Mutations in a nanobody modelled against a PqqD family protein

The site on this PqqD family protein from Bacillota posed a mixed chemical problem. Its strands and adjoining loops presented hydrophobic side chains beside polar groups, so a binder had to cover the former without leaving the latter short of hydrogen-bond partners. All structures and binding outcomes here came from computation, not measurement.

Target sequence: MKVKKDFVARKVGDSDIVVATGKAVKHFNGYITLNETGRFLWDLLGRDVAETELVDKMLEEYDVERETAERDVKNFLNVLAENGILEK

Starting nanobody sequence: EVQLLESGGGLVQAGDSLRLSCAASGRTDSIVYMGWFRQAPGKEREFVAAIIWVVGSTYYADSVKGRFTISRDNAKNTVYLQMNSLKPEDTAIYYCAAQRLRGGNGVVYFDDFDYWGQGTQVTVSS

The predicted pose of the binder on its target:
Amino acid sequence: MKVKKDFVARKVGDSDIVVATGKAVKHFNGYITLNETGRFLWDLLGRDVAETELVDKMLEEYDVERETAERDVKNFLNVLAENGILEK
Amino acid sequence: EVQLLESGGGLVQAGDSLRLSCAASGRTDSIVYMGWFRQAPGKEREFVAAIIWVVGSTYYADSVKGRFTISRDNAKNTVYLQMNSLKPEDTAIYYCAAQRLRGGNGVVYFDDFDYWGQGTQVTVSS
């Protein structure tokens, strides 16, 4: 899975946000705020990656338990999927 | 605190063009989204056009598509509304609006604005 090209991350003030561009503008009238972990996962999703890879990368980068990383990755992917941001 | 100042309203004839400006001042560093709304006498305020500040993506109400163009000048913290082929039904008070970055996580929709200008009158005679 990967993020669609029509969505980009940009810094606004001290935060990162995901906004629609191009054709996606017609289908998504909003933005998504990203925390540090969300931006990390967003950058990995610039290429086709598996959910388990995302979890493994989180465990490498952060001092968290696997169960926490799995929940956070799943929740993040669900938000992206619900808003039409993911390619499968 | 953000202050929004509209200008460029006036009385024009049907078919004419008019350009509105909205200058933002104050704490503008976290503006995400700016746009225009209008309110005709006896009607509810309606969305006209908006621009996502950081990427320049634009949105338009169906009633103005192809006639109105929203644009920005980030250096001046200003948005413009170019209104072409004006019709009497475009007569309204036009309000500039802005949304600053909301605290928290998750999805924020562009249907909620934090700051509003005082409005500028546009009157289109037949």
């Amino acid at each position: 899975m990967k993020v669609k090209k029509d969505f980009v991350a940009r810094k606004v003030g001290d935060s990162d946000i995901v906004v629609a561009t191009g054709k996606a503008v017609k289908h998504f009238n909003g933005y998504i705020t990203l925390n540090e972990t969300g931006r990390f996962l967003w950058d990995l999703l610039g290429r086709d990656v598996a959910e388990t890879e995302l979890v493994d990368k989180m465990l490498e980068e952060y001092d968290v338990e696997r169960e926490t990383a799995e929940r956070d990755v799943k929740n993040f992917l669900n938000v992206l999927a619900e808003n039409g941001i993911l390619e499968k | 605190e953000v202050q929004l100042l509209e200008s460029g309203g006036g009385l024009v004839q049907a078919g004419d063009s008019l350009r509105l400006s909205c200058a933002a001042s104050g704490r503008t560093d976290s503006i995400v989204y700016m746009g225009w709304f209008r309110q005709a006498p006896g009607k509810e305020r309606e969305f006209v056009a908006a621009i996502i500040w950081v990427v320049g993506s634009t949105y338009y109400a169906d009633s103005v598509k192809g006639r109105f163009t929203i644009s920005r000048d980030n250096a001046k913290n200003t948005v413009y509304l170019q209104m072409n082929s004006l019709k009497p039904e475009d007569t309204a008070i036009y309000y500039c609006a802005a949304q600053r970055l909301r605290g928290g996580n998750g999805v924020v929709y562009f249907d909620d604005f934090d700051y509003w200008g005082q409005g500028t009158q546009v009157t289109v005679s037949s």

Residues were numbered sequentially along each chain, not by an antibody scheme. Initially, the binder's CDR3 loop ran along target residues Asn29 to Thr33, making backbone hydrogen bonds, while CDR2 lay against target Arg10, Val19 and their neighbours. Each step mutated the binder and was compared with the reference, the best design up to that point.

In step 1, the predicted affinity of the p.Tyr33Ile/p.Ser57Gly/p.Gln99Leu/p.Gly104Arg variant declined sharply. In the reference, binder Ser57 had hydrogen-bonded to the target Ala20 backbone, and the binder Gly104 backbone to target Thr33. The variant could not be placed reliably on the target, so no single cause could be identified.

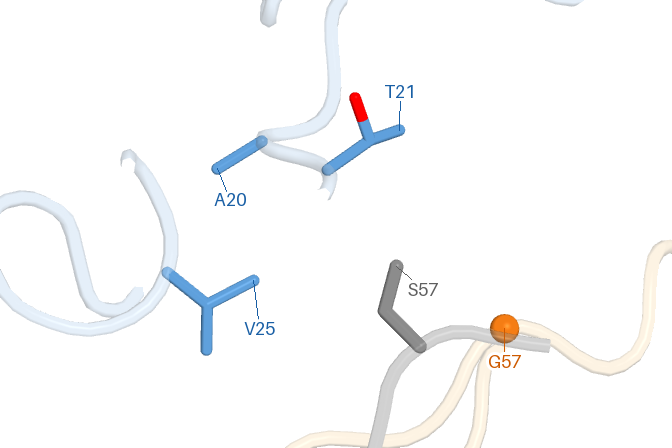
Binder p.Ser57Gly with target Ala20, Thr21 and Val25; close-ups show the old side chain in gray, the new in orange and target residues in blue. Each close-up shows one of several predicted models, with close polar atoms joined by dashes; a bond that most other predictions lack is treated as absent in the text.

In step 2, the modelled grip of p.Leu101Val/p.Tyr109Arg tightened. The smaller binder Val101 still contacted target Val12 but exchanged Tyr31 for Ser15. Binder Tyr109 had only grazed the target, whereas arginine, a long and flexible donor, hydrogen-bonded to the target Asn29 backbone. Binder Asn105 also gained bonds to target Thr33 and Asn35. The pair became the reference.

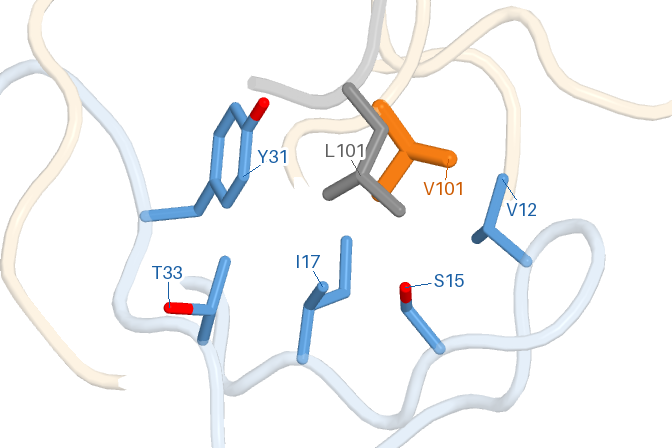
Binder p.Leu101Val with target Val12, Ser15 and Tyr31.

In step 3, calculations indicated that p.Arg102Pro strongly disfavored complex formation. The binder Arg102 backbone had hydrogen-bonded to target Tyr31, and the variant yielded no dependable pose. Proline lacks an amide hydrogen and restricts the backbone, either of which could have disrupted this arrangement.

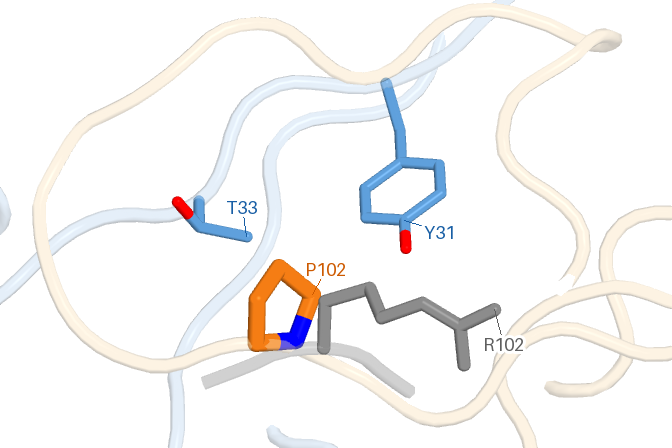
Binder p.Arg102Pro with target Tyr31 and Thr33.

Step 4 introduced p.Gly103Lys/p.Phe110Leu, and the predicted hold was neither tighter nor looser. Binder Lys103 found no lasting partner. Binder Leu110 lay against target Asn29 as phenylalanine had, adding a backbone bond, which suggested that the ring was dispensable. The reference stood.

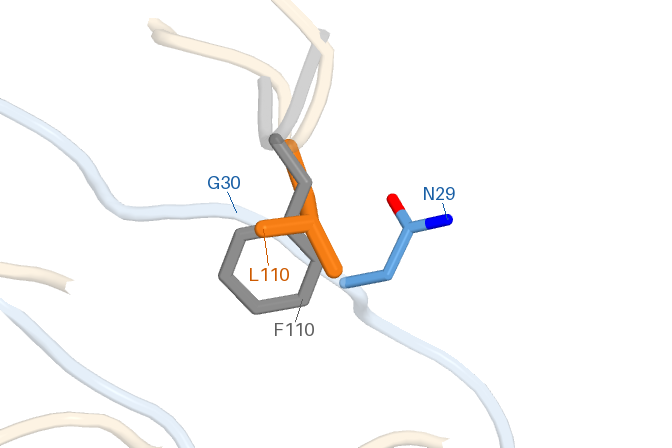
Binder p.Phe110Leu with target Asn29 and Gly30.

In step 5, the computed affinity of p.Asp29Glu/p.Ser30Tyr/p.Val107Gln/p.Phe110Asp declined. Binder Val107 had rested on target Phe28 and Ile32, whereas the polar glutamine met Asn35 and Phe76. Binder Asp110 bonded to target Tyr31 instead of contacting Asn29, and both CDR1 replacements engaged target Gly13. The pose had shifted, and binder Ser57 and Tyr59 lost their bonds to the target backbone, perhaps outweighing the gains.

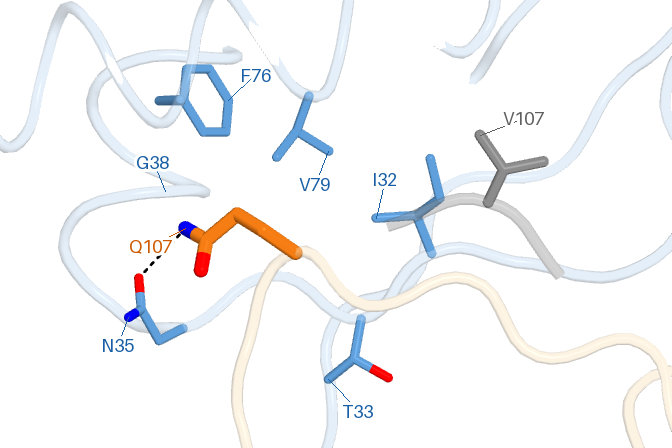
Binder p.Val107Gln with target Ile32, Asn35 and Phe76, the old binder superimposed on the new pose.

In step 6, the predicted grip of p.Asp29Leu/p.Ser30Lys/p.Gly106His/p.Val107Tyr loosened. The CDR1 replacements remained peripheral. Binder His106 added a bond to target Thr33, and the larger Tyr107 extended its contacts to target Asn29, Gly30 and Asn83. However, binder Ser57 again lost target Ala20, and binder Val55 left target Thr21. Added bulk in CDR3 may have displaced CDR2.

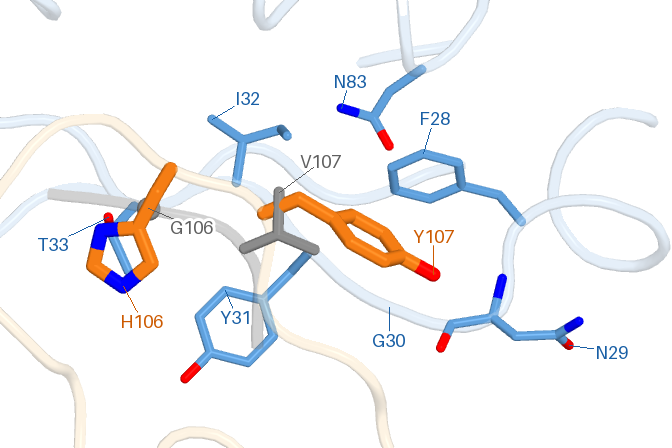
Binder p.Gly106His/p.Val107Tyr with target Phe28, Ile32, Thr33 and Asn83.

In step 7, calculations indicated that p.Tyr33Phe/p.Ile52Glu/p.Asn105Pro/p.Phe110Leu favored complex formation. Binder Glu52 kept isoleucine's contact with target Val19 and added a salt bridge to target Arg10, a plausible but unisolated source of the gain. Binder Phe33 covered target Gly30 as well as Tyr31. Binder Pro105 gave up asparagine's hydrogen bonds but stayed against target Asn35, while binder Leu110 kept target Asn29. Binder Arg109 also bonded to target Asn83. All four mutations were carried forward.

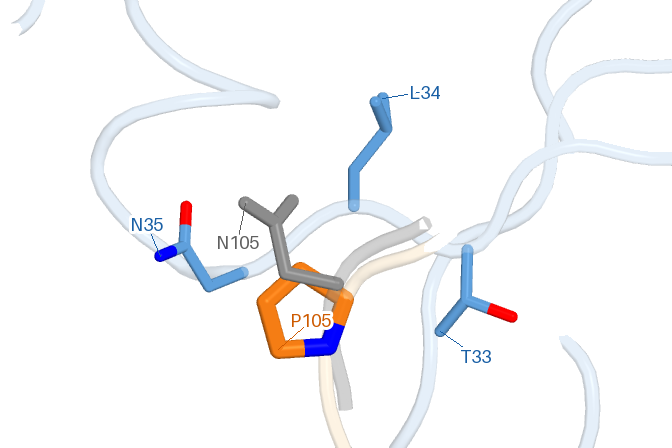
Binder p.Asn105Pro with target Thr33, Leu34 and Asn35.

Step 8 introduced p.Pro105His/p.Val108Leu, and the modelled hold was much looser. Binder His105 added contacts with target Thr33 and Leu34, and binder Leu108 kept valine's backbone bond and packing with target Tyr31. These contacts did not explain the decline.

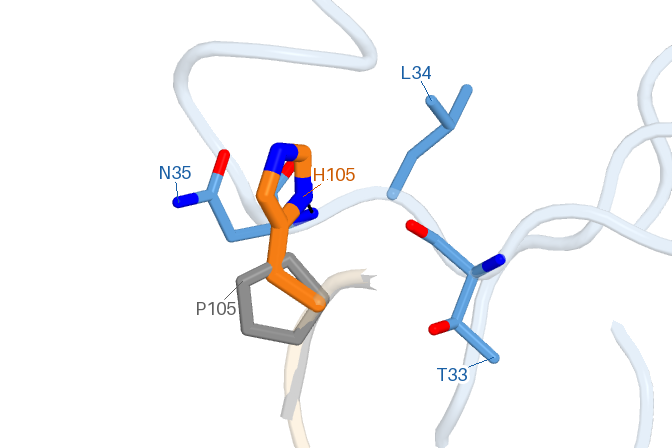
Binder p.Pro105His with target Thr33, Leu34 and Asn35.

In step 9, the predicted affinity of p.Gln99Leu/p.Gly103Lys improved. Binder Leu99 lay against target Tyr31, as glutamine had, and may have offered the ring a better nonpolar partner. Binder Lys103 still had no stable contact, while binder Arg109 regained its bond to the target Asn29 backbone. Both mutations entered the reference, their contributions unresolved.

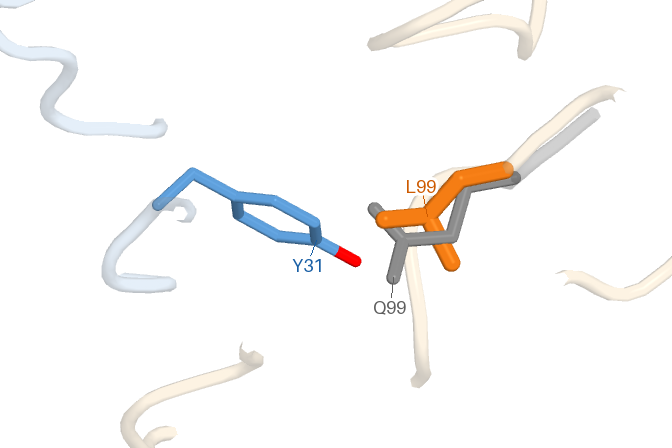
Binder p.Gln99Leu with target Tyr31.

In step 10, the computed grip of p.Ile31Trp/p.Tyr59Lys loosened. Binder Trp31 gained a backbone bond to target Arg10. Binder Lys59 kept tyrosine's packing on target Val25 and Asn29, but hydrogen-bonded to Asn29 instead of the Phe28 backbone. Binder Phe33 and Arg109 also lost nearby contacts, suggesting a poorer fit along this target loop.

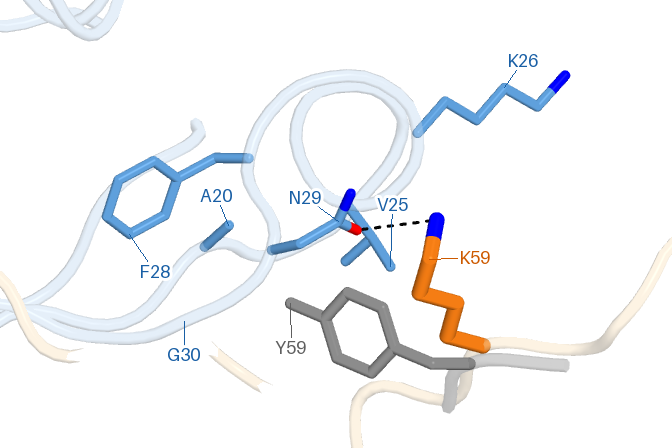
Binder p.Tyr59Lys with target Val25, Phe28 and Asn29.

In step 11, calculations indicated that p.Leu99Lys/p.Arg102Phe strongly disfavored complex formation. Binder Lys99 largely withdrew from target Tyr31, while the binder Phe102 backbone kept its bond to that residue and added one to target Thr33. Placing a charge where leucine had covered the ring may have been costly, though it was not tested alone.

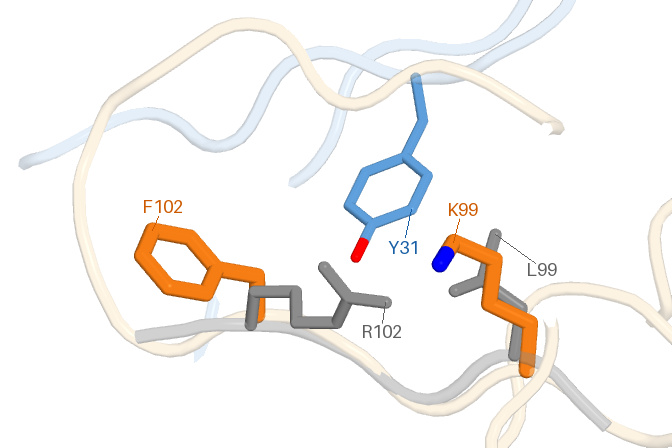
Binder p.Leu99Lys/p.Arg102Phe with target Tyr31.

Step 12 introduced p.Val32Ile/p.Val55Ala, and the predicted hold was far looser. Binder Ile32 kept target Ile17 and Tyr31 but lost Val12, and the shorter binder Ala55 no longer reached target Val19. Both changes thinned the coverage of the hydrophobic strand surface, a likely cost.

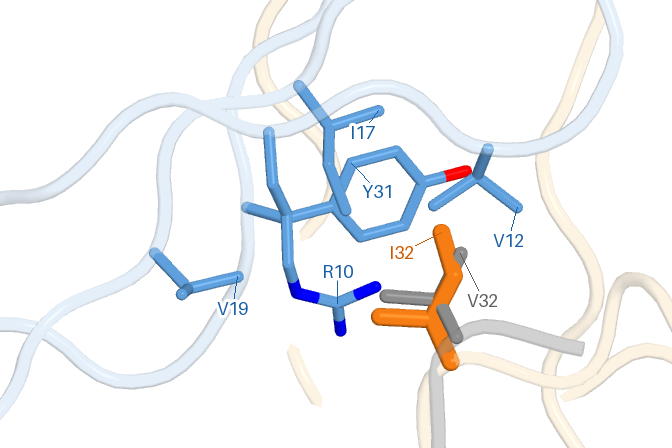
Binder p.Val32Ile with target Val12, Ile17 and Tyr31.

In step 13, the modelled affinity of p.Glu52Phe/p.Leu110Asn declined steeply. Binder Phe52 lay against target Arg10, Ile17 and Val19 but could not form the salt bridge. Binder Asn110 left target Asn29 and Gly30 to bond with Tyr31, and binder Ser57 lost target Ala20. Aspartate at binder position 110 had behaved similarly, suggesting that small polar residues there shifted the loop.

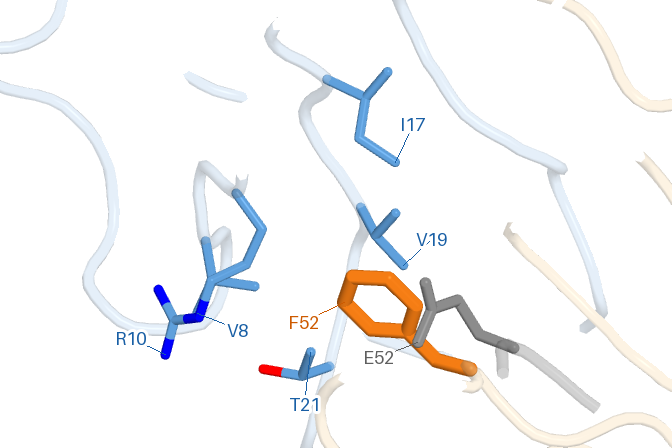
Binder p.Glu52Phe with target Arg10, Ile17 and Val19.

In step 14, the predicted grip of p.Val108Ala loosened. Binder Ala108 retained both the backbone bond and contact with target Tyr31. With two fewer methyl groups, it presumably covered less of the ring.

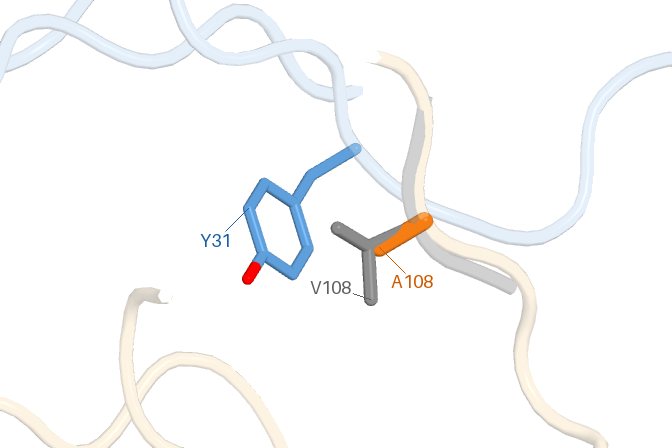
Binder p.Val108Ala with target Tyr31.

In step 15, calculations indicated that p.Val108Gly/p.Arg109Phe strongly disfavored complex formation. Binder Gly108 kept the backbone bond to target Tyr31 but lost the packing. Binder Phe109 could not reproduce arginine's bonds to target Asn29 and Asn83, and only brushed Phe28. Both losses probably contributed.

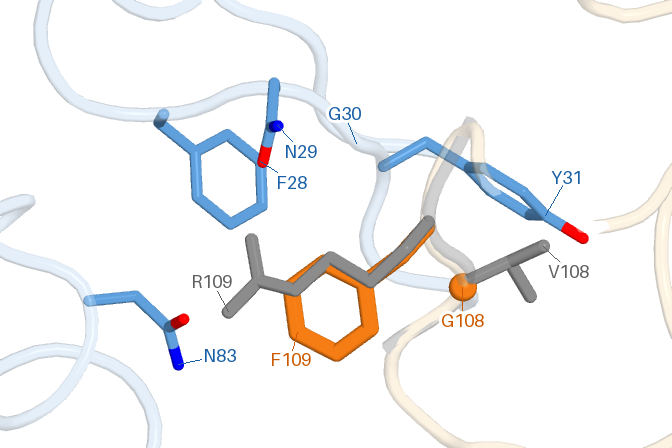
Binder p.Val108Gly/p.Arg109Phe with target Phe28, Asn29, Tyr31 and Asn83.

Step 16 introduced p.Gly106Ser, and the computed hold was tighter. Binder Ser106 kept glycine's backbone bond with target Thr33. The binder Arg102 backbone gained a bond to the same threonine, although binder Arg109 lost its bond to target Asn29. Being less flexible than glycine, serine may have steadied the loop without histidine's bulk. It joined the reference.

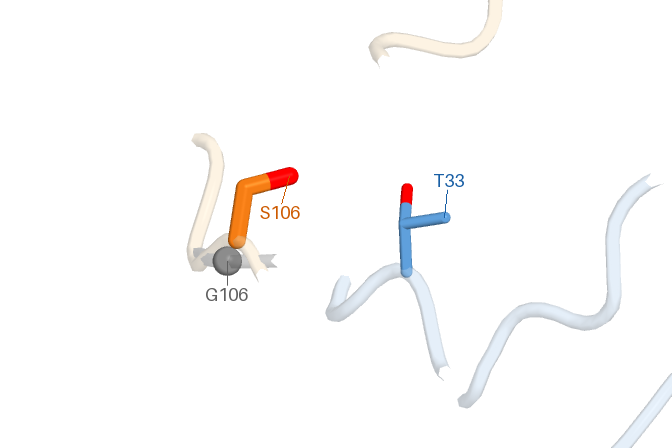
Binder p.Gly106Ser with target Thr33.

In step 17, the predicted affinity of p.Ser30Tyr/p.Val32Leu fell sharply. Binder Tyr30 reached target Gly13, but binder Leu32 lost target Val12 and Ile17, keeping only Tyr31. Binder Glu52 and Val55 both lost their packing on target Val19. As with isoleucine, a larger residue at binder position 32 appeared to fit poorly.

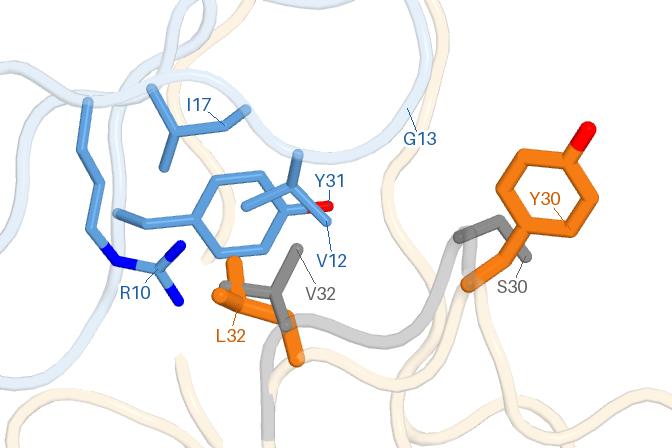
Binder p.Ser30Tyr/p.Val32Leu with target Val12, Gly13, Ile17 and Tyr31.

In step 18, the modelled grip of p.Phe33Ile/p.Arg109Tyr loosened greatly. Binder Ile33 lost target Gly30 and scarcely reached Tyr31. Binder Tyr109 still bonded to target Asn83 but no longer rested on Phe28, and binder Tyr59 lost its bond to the Phe28 backbone. Reduced coverage of this stretch was a plausible cause.

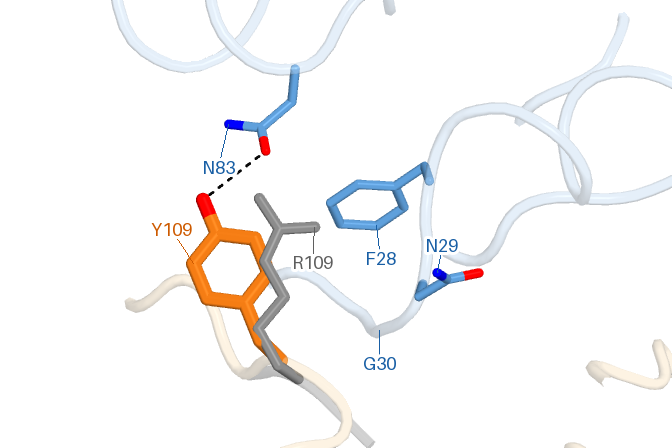
Binder p.Arg109Tyr with target Phe28, Asn29 and Asn83.

The best design was that of step 16, carrying p.Tyr33Phe/p.Ile52Glu/p.Gln99Leu/p.Leu101Val/p.Gly103Lys/p.Asn105Pro/p.Gly106Ser/p.Tyr109Arg/p.Phe110Leu. It was predicted to bind far better than the starting nanobody, and its interface was modelled with confidence.

Final nanobody sequence: EVQLLESGGGLVQAGDSLRLSCAASGRTDSIVFMGWFRQAPGKEREFVAAIEWVVGSTYYADSVKGRFTISRDNAKNTVYLQMNSLKPEDTAIYYCAALRVRKGPSVVRLDDFDYWGQGTQVTVSS

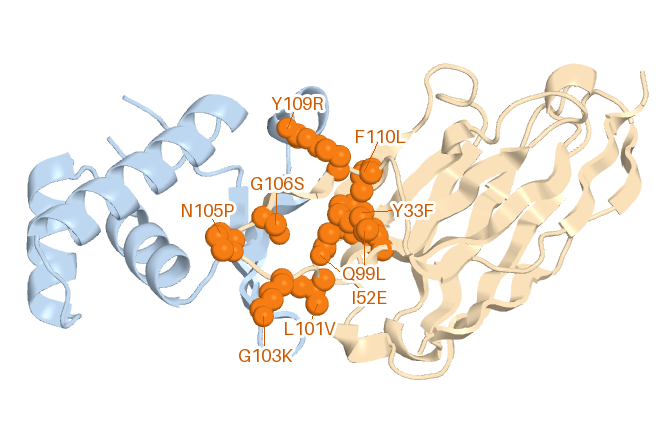
The final complex, with the target in pale blue, the binder in pale orange and side chains differing from the start as orange spheres.

Overall, the predictions favored a binder whose CDR3 backbone bonded to target Tyr31 and Thr33 through positions 100, 102, 106 and 108, with serine preferred to glycine at 106. They favored surrounding target Tyr31 with nonpolar side chains, namely binder Val32, Phe33, Leu99 and Val108, while binder Val55, Val101 and Val107 covered neighbouring hydrophobic surface and Leu110 lay over target Asn29 and Gly30. The preferred designs placed charge beside a suitable partner, with binder Glu52 at target Arg10 and binder Arg109 at target Asn83, and kept binder Ser57 and Tyr59 bonded to the target backbone.

The predictions disfavored proline at binder position 102 and alanine at 108, each tested alone. With less certainty, because the mutations came in groups, they argued against enlarging binder positions 32, 107 or 108, shortening 55, removing the ring at 33, or placing lysine at 99, aromatic residues at 109 or small polar residues at 110.